# Reading a minibinder interface on a YHS domain

A cysteine in a loop near the target's amino terminus is the landmark of this site, with leucine, arginine and histidine side chains from the binder gathered around it. The target is a YHS domain-containing protein from Pseudomonadota, possibly just one domain of it, and the binder is a 92-residue minibinder.

Target sequence: MCPSCGCSLVRLGIAEVQAVQLDHAGSTYFFCCQGCADIFQEQPDHFVEEVKDMHVCPSCLAEKPSAYTVSVAHNGQELRFCRCPHCAEVFAKDPDFYLDRLTGKTDFKGLFSESGSACC

Starting binder: NALIRLLRRIAENSPSPAVRTSAAHFLQDIEELIEREGEEAVREIIARARREIAAARSDASLIRRLRRLEMSILRFRLARRLGGRHHHFLHQ

Modelled complex:
């Protein structure tokens, strides 16, 4: 997740190799563009804190704080979905696809392309 | 809030599963946005949402308008976080 804009790279259709990378306080952060990386460096602790509790729904790729998610166990791992009742149902029909998409293992071009699909 | 009541009716009662899904998703997002930012801060989005929903003449039109309204929420969030500074979605 880009800490400056609060969007996941997958939702934006940005591959990790295209992302700008910065190290801060012993952690590595990825940014959707150089502009977001520049903004981060003005107040790095502020932006880290604002995304610390953020999760990405595997089905719709929405970014949500923990309070606006539901937890679902999948193969012994906790997954967090938005509270839309349809997102967990859609995921359950093809979990490997949605996890592969979430982790950047597909050719998904982001939700803003003409071929993007939304759960819900 | 009249928008929230309208979205609940659509999400529960539309004969189209795709409309129900789209309405439920936007309802969740707009309720969350109001709770986090306050109704006054998002007044323009609420007003636009009511106009867009009222203007829809078909299920397909309503789904497209709800998707566009989701983009409006994203743009609001980006503007708040970045203070109008460079992001490609703010300039499109």
């Amino acid at each position: 997740m880009c800490p400056s804009c609060g969007c996941s790279l997958v939702r934006l259709g940005i591959a990790e190799v295209q992302a700008v990378q910065l190290d801060h306080a012993g952690s590595t952060y990825f940014f959707c563009c150089q502009g977001c990386a520049d903004i981060f460096q003005e107040q790095p602790d502020h932006f880290v804190e604002e995304v610390k509790d953020m999760h990405v729904c595997p089905s719709c790729l929405a970014e949500k704080p923990s309070a606006y998610t539901v937890s679902v166990a999948h193969n012994g791992q906790e997954l967090r979905f938005c509270r839309c009742p349809h997102c967990a149902e859609v995921f359950a029909k093809d979990p490997d696809f949605y996890l592969d998409r979430l982790t950047g293992k597909t050719d998904f071009k982001g939700l803003f392309s003409e071929s993007g699909s939304a759960c819900c | 809030n009249a928008l929230i009541r309208l979205l609940r009716r659509i999400a529960e009662n539309s004969p189209s599963p795709a409309v129900r899904t789209s309405a439920a998703h936007f309802l969740q997002d707009i309720e969350e946005l109001i709770e986090r930012e306050g109704e006054e801060a998002v007044r323009e989005i609420i007003a636009r949402a009511r106009r867009e929903i009222a203007a829809a003449r078909s299920d397909a039109s309503l789904i497209r308008r709800l998707r566009r309204l989701e983009m409006s929420i994203l743009r609001f969030r980006l503007a708040r976080r970045l203070g109008g500074r460079h992001h490609h979605f703010l300039h499109q």

That cysteine, target Cys5, meets the binder's fourth helix and tail loop, while the binder's second helix lies along target Lys64, Tyr68 and Cys84. All structures and effects here are computed, and none has been confirmed by experiment. Each design mutates the parent, meaning the best binder so far, and is compared with it.

## Design 1

Q: What does p.His25Met do in the second helix?

A: The predicted effect is negative. Binder His25 rests against target Cys60, Cys84 and Cys120, whereas the methionine variant cannot be placed reliably. A flexible chain may be a poor substitute for the flat, polar ring.

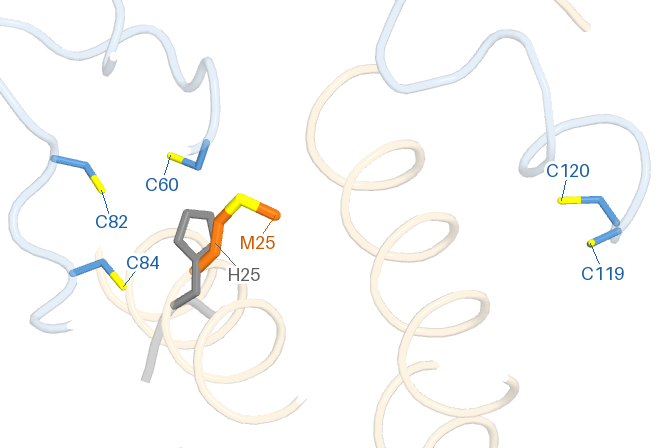
Binder p.His25Met near target Cys60, Cys84 and Cys120, with the old side chain gray, the new one orange and target residues blue. Throughout, dashed lines are the polar contacts of just the one model drawn; the text follows the consensus of the predictions, so the two can differ.

## Design 2

Q: How does p.Ala2Pro/p.Ser22Ala, in the first and second helices, fare?

A: Predicted affinity is essentially unchanged, so the parent stays. Binder position 2 has no lasting target contact either way, and Ser22 gives up only a graze with target Cys120. Nearby, binder Thr21 loses Cys120, and His25 trades target Cys60 and Cys120 for Cys87, apparently at little cost.

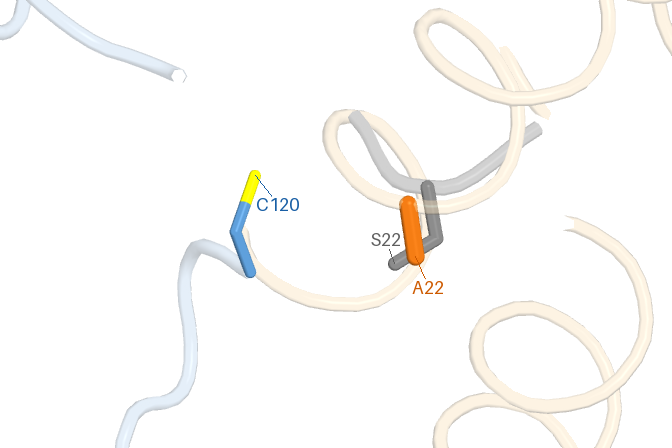
Binder p.Ser22Ala beside target Cys120.

## Design 3

Q: What follows from p.Leu74Gln/p.Leu82Phe in the fourth helix?

A: Predicted affinity decreases sharply. In the parent, Leu74 touches target Phe112, and Leu82 fits against target Ser4, Cys5 and Ile39. The variant has no dependable bound arrangement. Glutamine may be too polar for the aromatic patch, or phenylalanine too bulky for its niche.

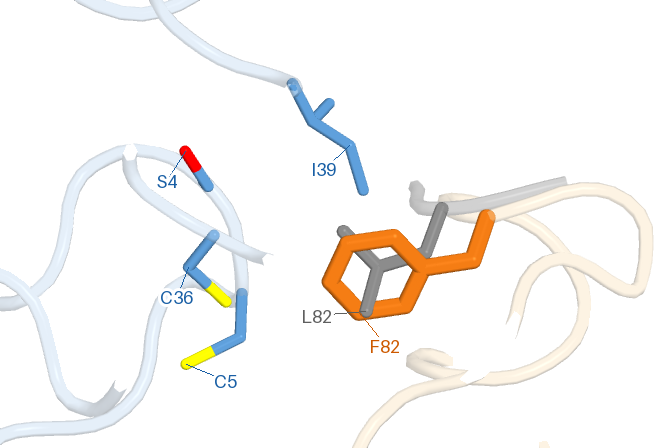
Binder p.Leu82Phe with target Ser4, Cys5, Cys36 and Ile39.

## Design 4

Q: What happens with p.Asp29Leu/p.Arg81Glu, in the second and fourth helices?

A: The pair is predicted to diminish binding greatly. Binder Asp29 forms a salt bridge with target Lys64. Binder Arg81 forms another with target Glu50 and hydrogen bonds to the backbone of Pro3, Ser4 and Cys5. The new contacts are uncertain, but neither replacement has the charge needed to keep its bridge.

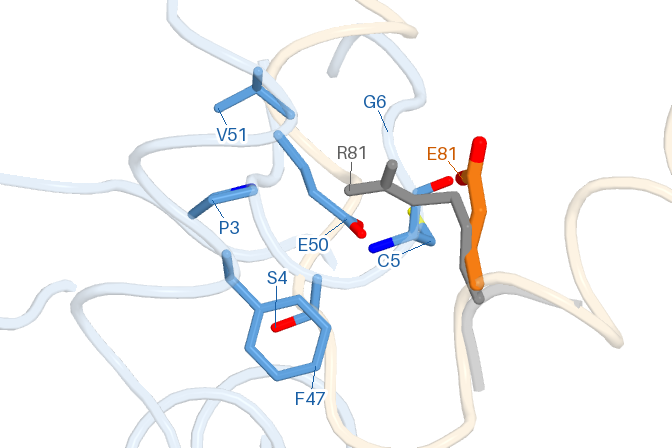
Binder p.Arg81Glu, superimposed on the parent's pose, near target Pro3, Ser4, Cys5 and Glu50.

## Design 5

Q: How does p.Glu32Ala/p.Leu82Phe compare with the parent?

A: The predicted effect is strongly negative. Alanine cannot reproduce binder Glu32's salt bridge with target Lys64 and offers little surface to Tyr68. No trustworthy complex emerges. Phenylalanine at binder position 82 again accompanies a large loss, which casts suspicion on it without isolating its effect.

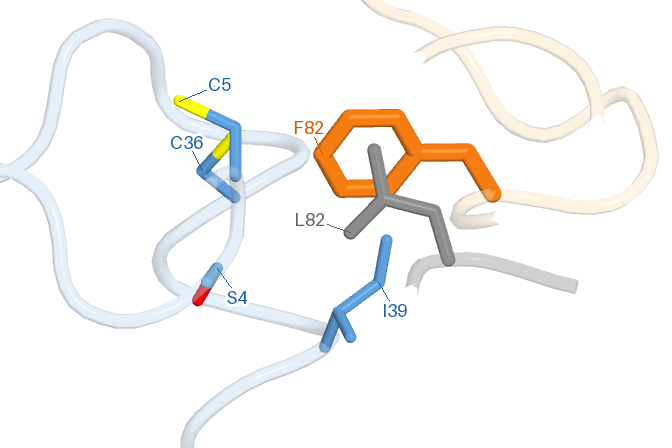
Binder p.Leu82Phe among target Ser4, Cys5, Cys36 and Ile39.

## Design 6

Q: What comes of p.His25Met/p.Glu32Pro, both in the second helix?

A: Predicted affinity decreases steeply. The binder gives up the ring that meets target Cys60 and Cys84 and the acid that pairs with Lys64, and its placement becomes unclear. Proline, which lacks a backbone amide hydrogen, may also disturb the helix.

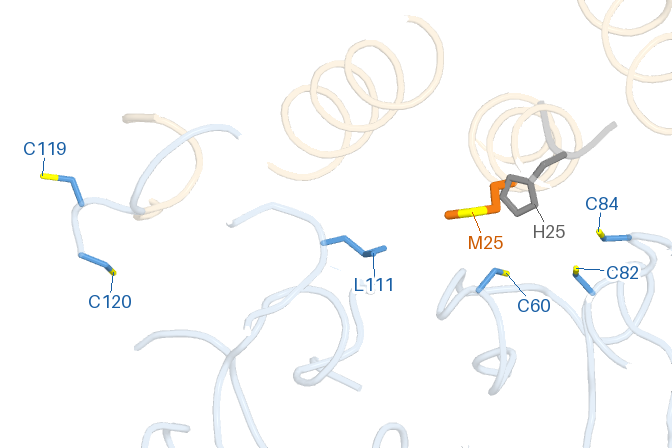
Binder p.His25Met with target Cys60, Cys84, Leu111 and Cys120.

## Design 7

Q: What about p.Leu74Gly/p.Phe89Trp, in the fourth helix and tail?

A: This combination is predicted to diminish binding. Both original side chains lie against target Phe112, and Phe89 also reaches target Leu12. With the variant's position unresolved, the cause could be glycine's missing side chain, its flexibility or tryptophan's extra bulk.

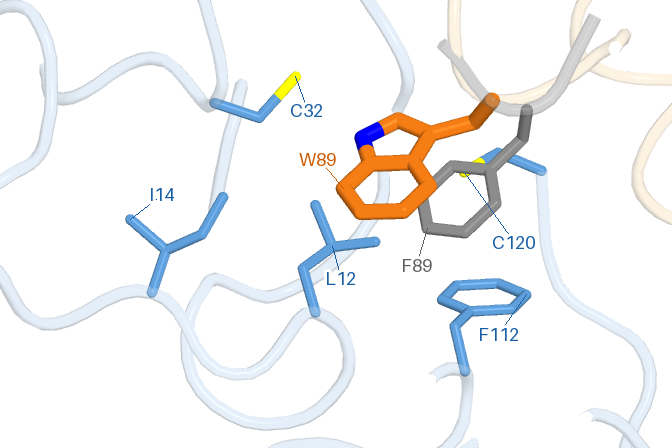
Binder p.Phe89Trp near target Leu12, Ile14 and Phe112.

## Design 8

Q: What does p.Leu78Val do in the fourth helix?

A: Predicted affinity increases, and this design becomes the parent. Leucine and valine both sit against target Cys5, so the contacts do not explain the gain. The shorter side chain may simply fit more comfortably.

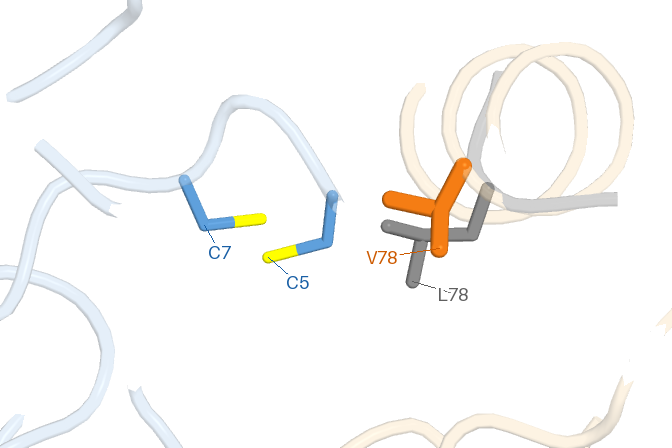
Binder p.Leu78Val beside target Cys5 and Cys7.

## Design 9

Q: How does p.Gln28Leu/p.Arg81Lys, in the second and fourth helices, fare?

A: The pair is predicted to boost binding, and both mutations carry forward. Binder Leu28 stays against target Arg83 and Cys84, giving up glutamine's hydrogen bonds to their backbone and its contact with Cys82. Binder Lys81 keeps the salt bridge to target Glu50 and the backbone bonds to Pro3 and Ser4, though not to Cys5. Those lost bonds seem dispensable, but neither mutation can be credited alone.

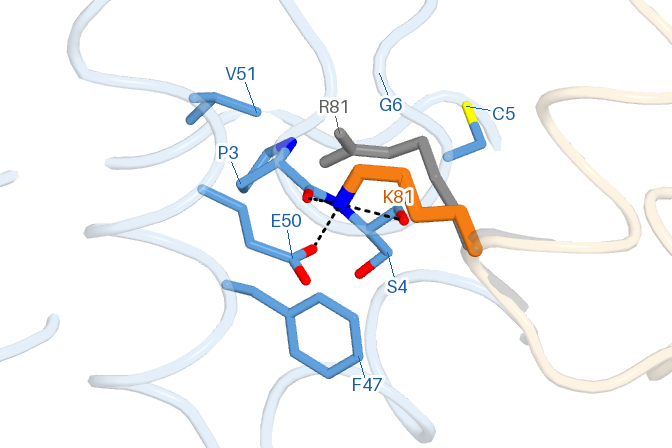
Binder p.Arg81Lys with target Pro3, Ser4, Cys5 and Glu50.

## Design 10

Q: What is the effect of p.Glu32Phe/p.Leu82Asn?

A: The predicted effect is negative, and large. Phenylalanine removes the charge facing target Lys64, while asparagine puts a polar amide where leucine meets target Cys5 and Ile39. Either could explain why the model finds no convincing way to seat this binder.

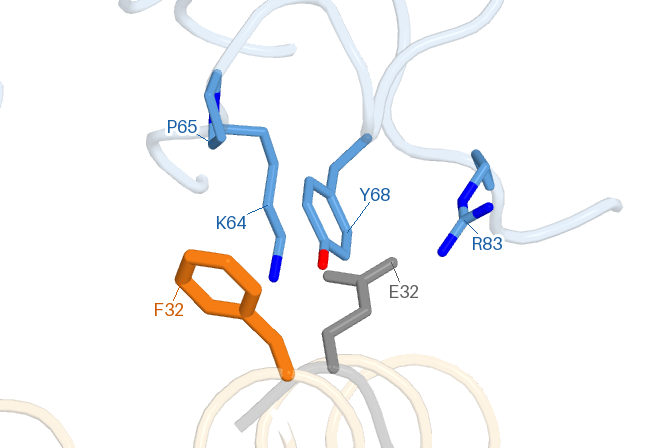
Binder p.Glu32Phe near target Lys64, Pro65, Tyr68 and Arg83.

## Design 11

Q: Where does p.Arg20Ala/p.Lys81Thr leave the binder?

A: Predicted affinity decreases. Arg20, in the second helix, only brushes target His86, and alanine loses that touch. Binder Thr81 merely grazes target Ser4 and Cys5, without lysine's backbone hydrogen bonds or bridge to Glu50. That is the likelier cause, and new contacts elsewhere, such as binder His87 with target Cys36, do not compensate.

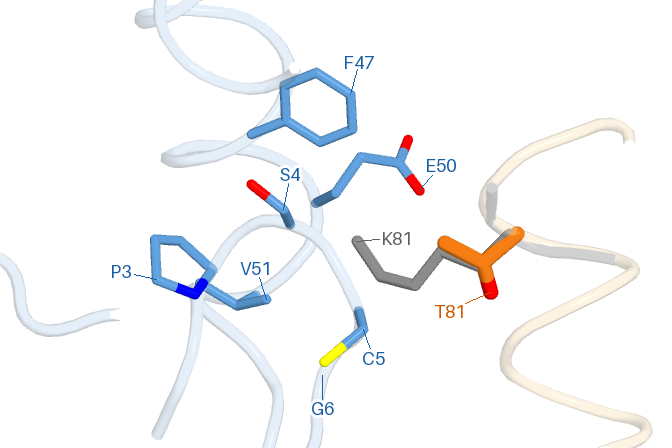
Binder p.Lys81Thr with target Pro3, Ser4, Cys5 and Glu50.

## Design 12

Q: What happens with p.Ala24Ile/p.Arg80Lys, in the second and fourth helices?

A: The predicted effect is positive, making this the parent. Binder Ala24 lightly touches target His86, and isoleucine extends that light contact to Cys84 and Pro85. Binder position 80 has no stable partner before or after. Added nonpolar surface at position 24 is a plausible explanation, though the mutations are not tested separately.

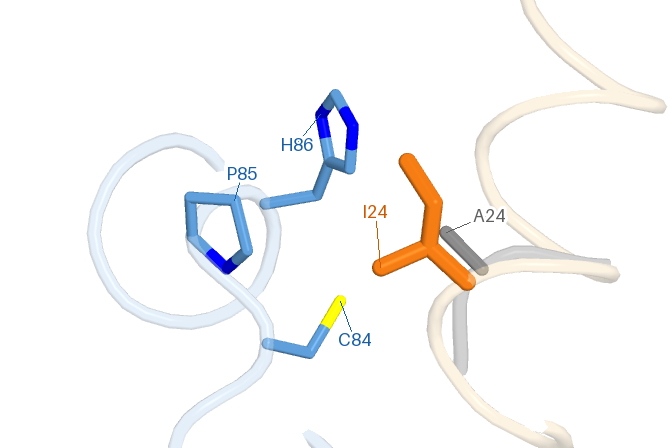
Binder p.Ala24Ile beside target Cys84, Pro85 and His86.

## Design 13

Q: How does p.Ile24Tyr/p.Leu69Phe compare?

A: The predicted effect is roughly neutral, and neither mutation is kept. Binder Tyr24 settles more fully against target Cys84 and Pro85 but no longer skims His86. Position 69, in the fourth helix, remains without a steady partner. Closer packing does not guarantee a better prediction.

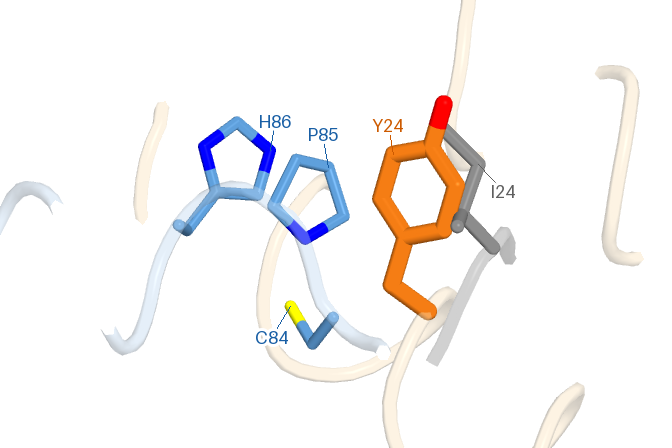
Binder p.Ile24Tyr beside target Cys84, Pro85 and His86.

## Design 14

Q: What follows from p.Lys81Glu/p.Arg85Tyr, in the fourth helix and tail?

A: The pair is predicted to diminish binding severely. Binder Glu81 touches target Phe47, loses the hydrogen bond to Pro3 and brings a negative charge close to Glu50. Binder Tyr85 retains contact with target Ile39 but loses the salt bridge to Glu42. Binder Arg77 also loosens its hold on target Glu63. This acidic surface appears to prefer positive partners.

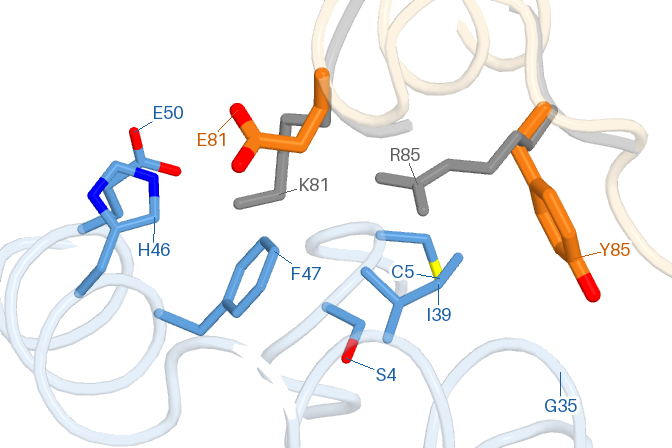
Binder p.Lys81Glu/p.Arg85Tyr with target Ile39, Phe47 and Glu50.

## Design 15

Q: What does p.Phe26Gln/p.Gln92Asn do, in the second helix and at the tail's tip?

A: Predicted affinity increases, and both mutations enter the parent. Neither new residue contacts the target consistently; Phe26 does not either, and Gln92 only skirts target Cys119 and Cys120. Elsewhere, binder Glu70 gains packing against target Arg11 and Phe112, so the benefit may be indirect.

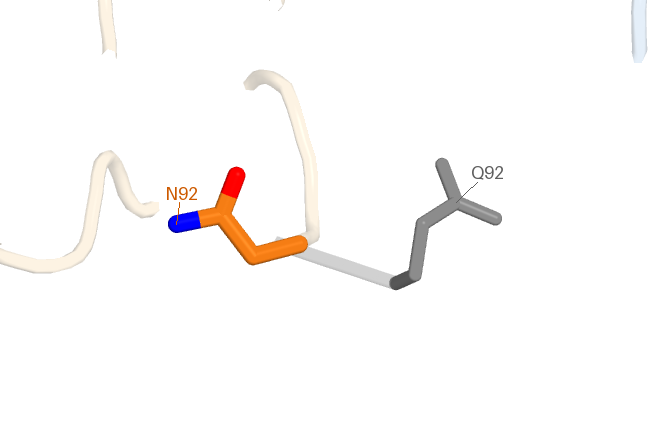
Binder p.Gln92Asn, with the old binder superimposed on the new pose and no target residue near enough to draw.

## Design 16

Q: How does p.Leu28Met fare in the second helix?

A: The predicted effect is negative. Methionine meets the same target residues, Arg83 and Cys84, but binder Glu32 and Glu35 lose their packing against target Lys64 and Tyr68, respectively. Leucine's branched shape may seat this helix better.

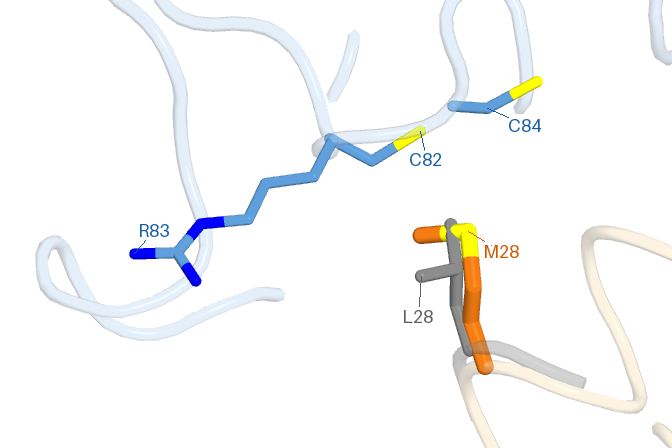
Binder p.Leu28Met near target Cys82, Arg83 and Cys84.

## Design 17

Q: What comes of p.Glu32Trp on its own?

A: It is predicted to diminish binding. Tryptophan lies against target Pro65 and Tyr68 but forfeits the salt bridge to Lys64, while binder Glu35 and Arg36 stop packing against Tyr68. A preference for the acid would also fit the earlier paired designs with alanine, proline or phenylalanine here.

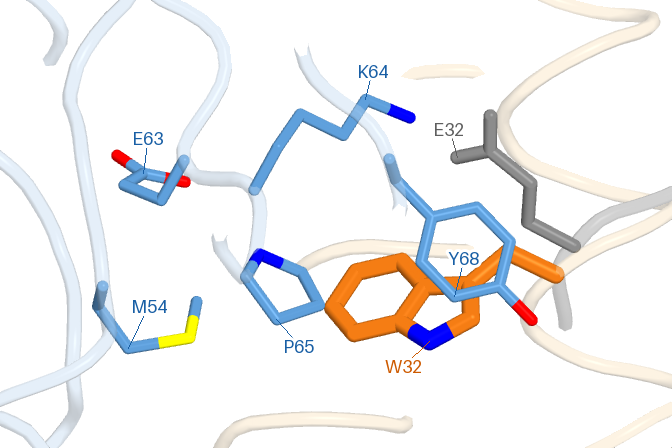
Binder p.Glu32Trp with target Lys64, Pro65 and Tyr68.

## Design 18

Q: What happens with p.Arg36Pro/p.Glu70Gln, in the second and fourth helices?

A: Predicted affinity decreases greatly. Binder Pro36 loses arginine's contact with target Tyr68, and binder Glu35 loses both its hydrogen bond and its packing there, perhaps through helix distortion. Binder Gln70 keeps target Phe112 but loses the salt bridge and packing with Arg11. Either mutation could contribute.

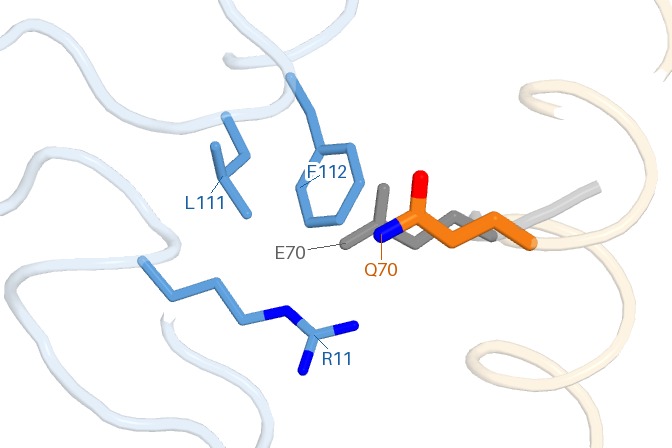
Binder p.Glu70Gln near target Arg11, Leu111 and Phe112.

## What this target wants

The best binder overall is design 15, whose predicted binding is far better than the start's and whose interface is modelled with confidence. It carries p.Ala24Ile/p.Phe26Gln/p.Gln28Leu/p.Leu78Val/p.Arg80Lys/p.Arg81Lys/p.Gln92Asn.

Final binder: NALIRLLRRIAENSPSPAVRTSAIHQLLDIEELIEREGEEAVREIIARARREIAAARSDASLIRRLRRLEMSILRFRVAKKLGGRHHHFLHN

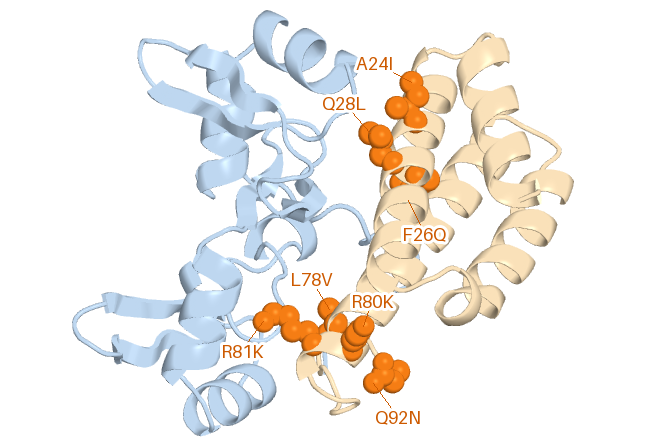
The whole final complex, with the target pale blue, the binder pale orange and side chains that differ from the start as orange spheres.

Around target Cys5, the predictions favor modest aliphatic side chains, valine at binder position 78 and leucine at 82, flanked by positive charges. Binder Lys81 reaches both the target's loop backbone and Glu50, while Arg85 pairs with target Glu42. At the neighboring patch, they favor keeping binder Leu74 against target Phe112, Glu70 against target Arg11, and Phe89 against target Leu12. Apart from Val78, these preferences rest on paired mutations.

Along the binder's second helix, single mutations support histidine at 25 among the target's cysteines, leucine at 28 against target Arg83 and Cys84, and glutamate at 32 opposite target Lys64. Position 24 appears to accept isoleucine or tyrosine, while binder Glu35 and Arg36 hold target Tyr68.

The predictions disfavor removing or reversing the paired charges, putting proline in the second helix, and exchanging the leucines at 74 and 82 for polar residues, glycine or a bulky ring.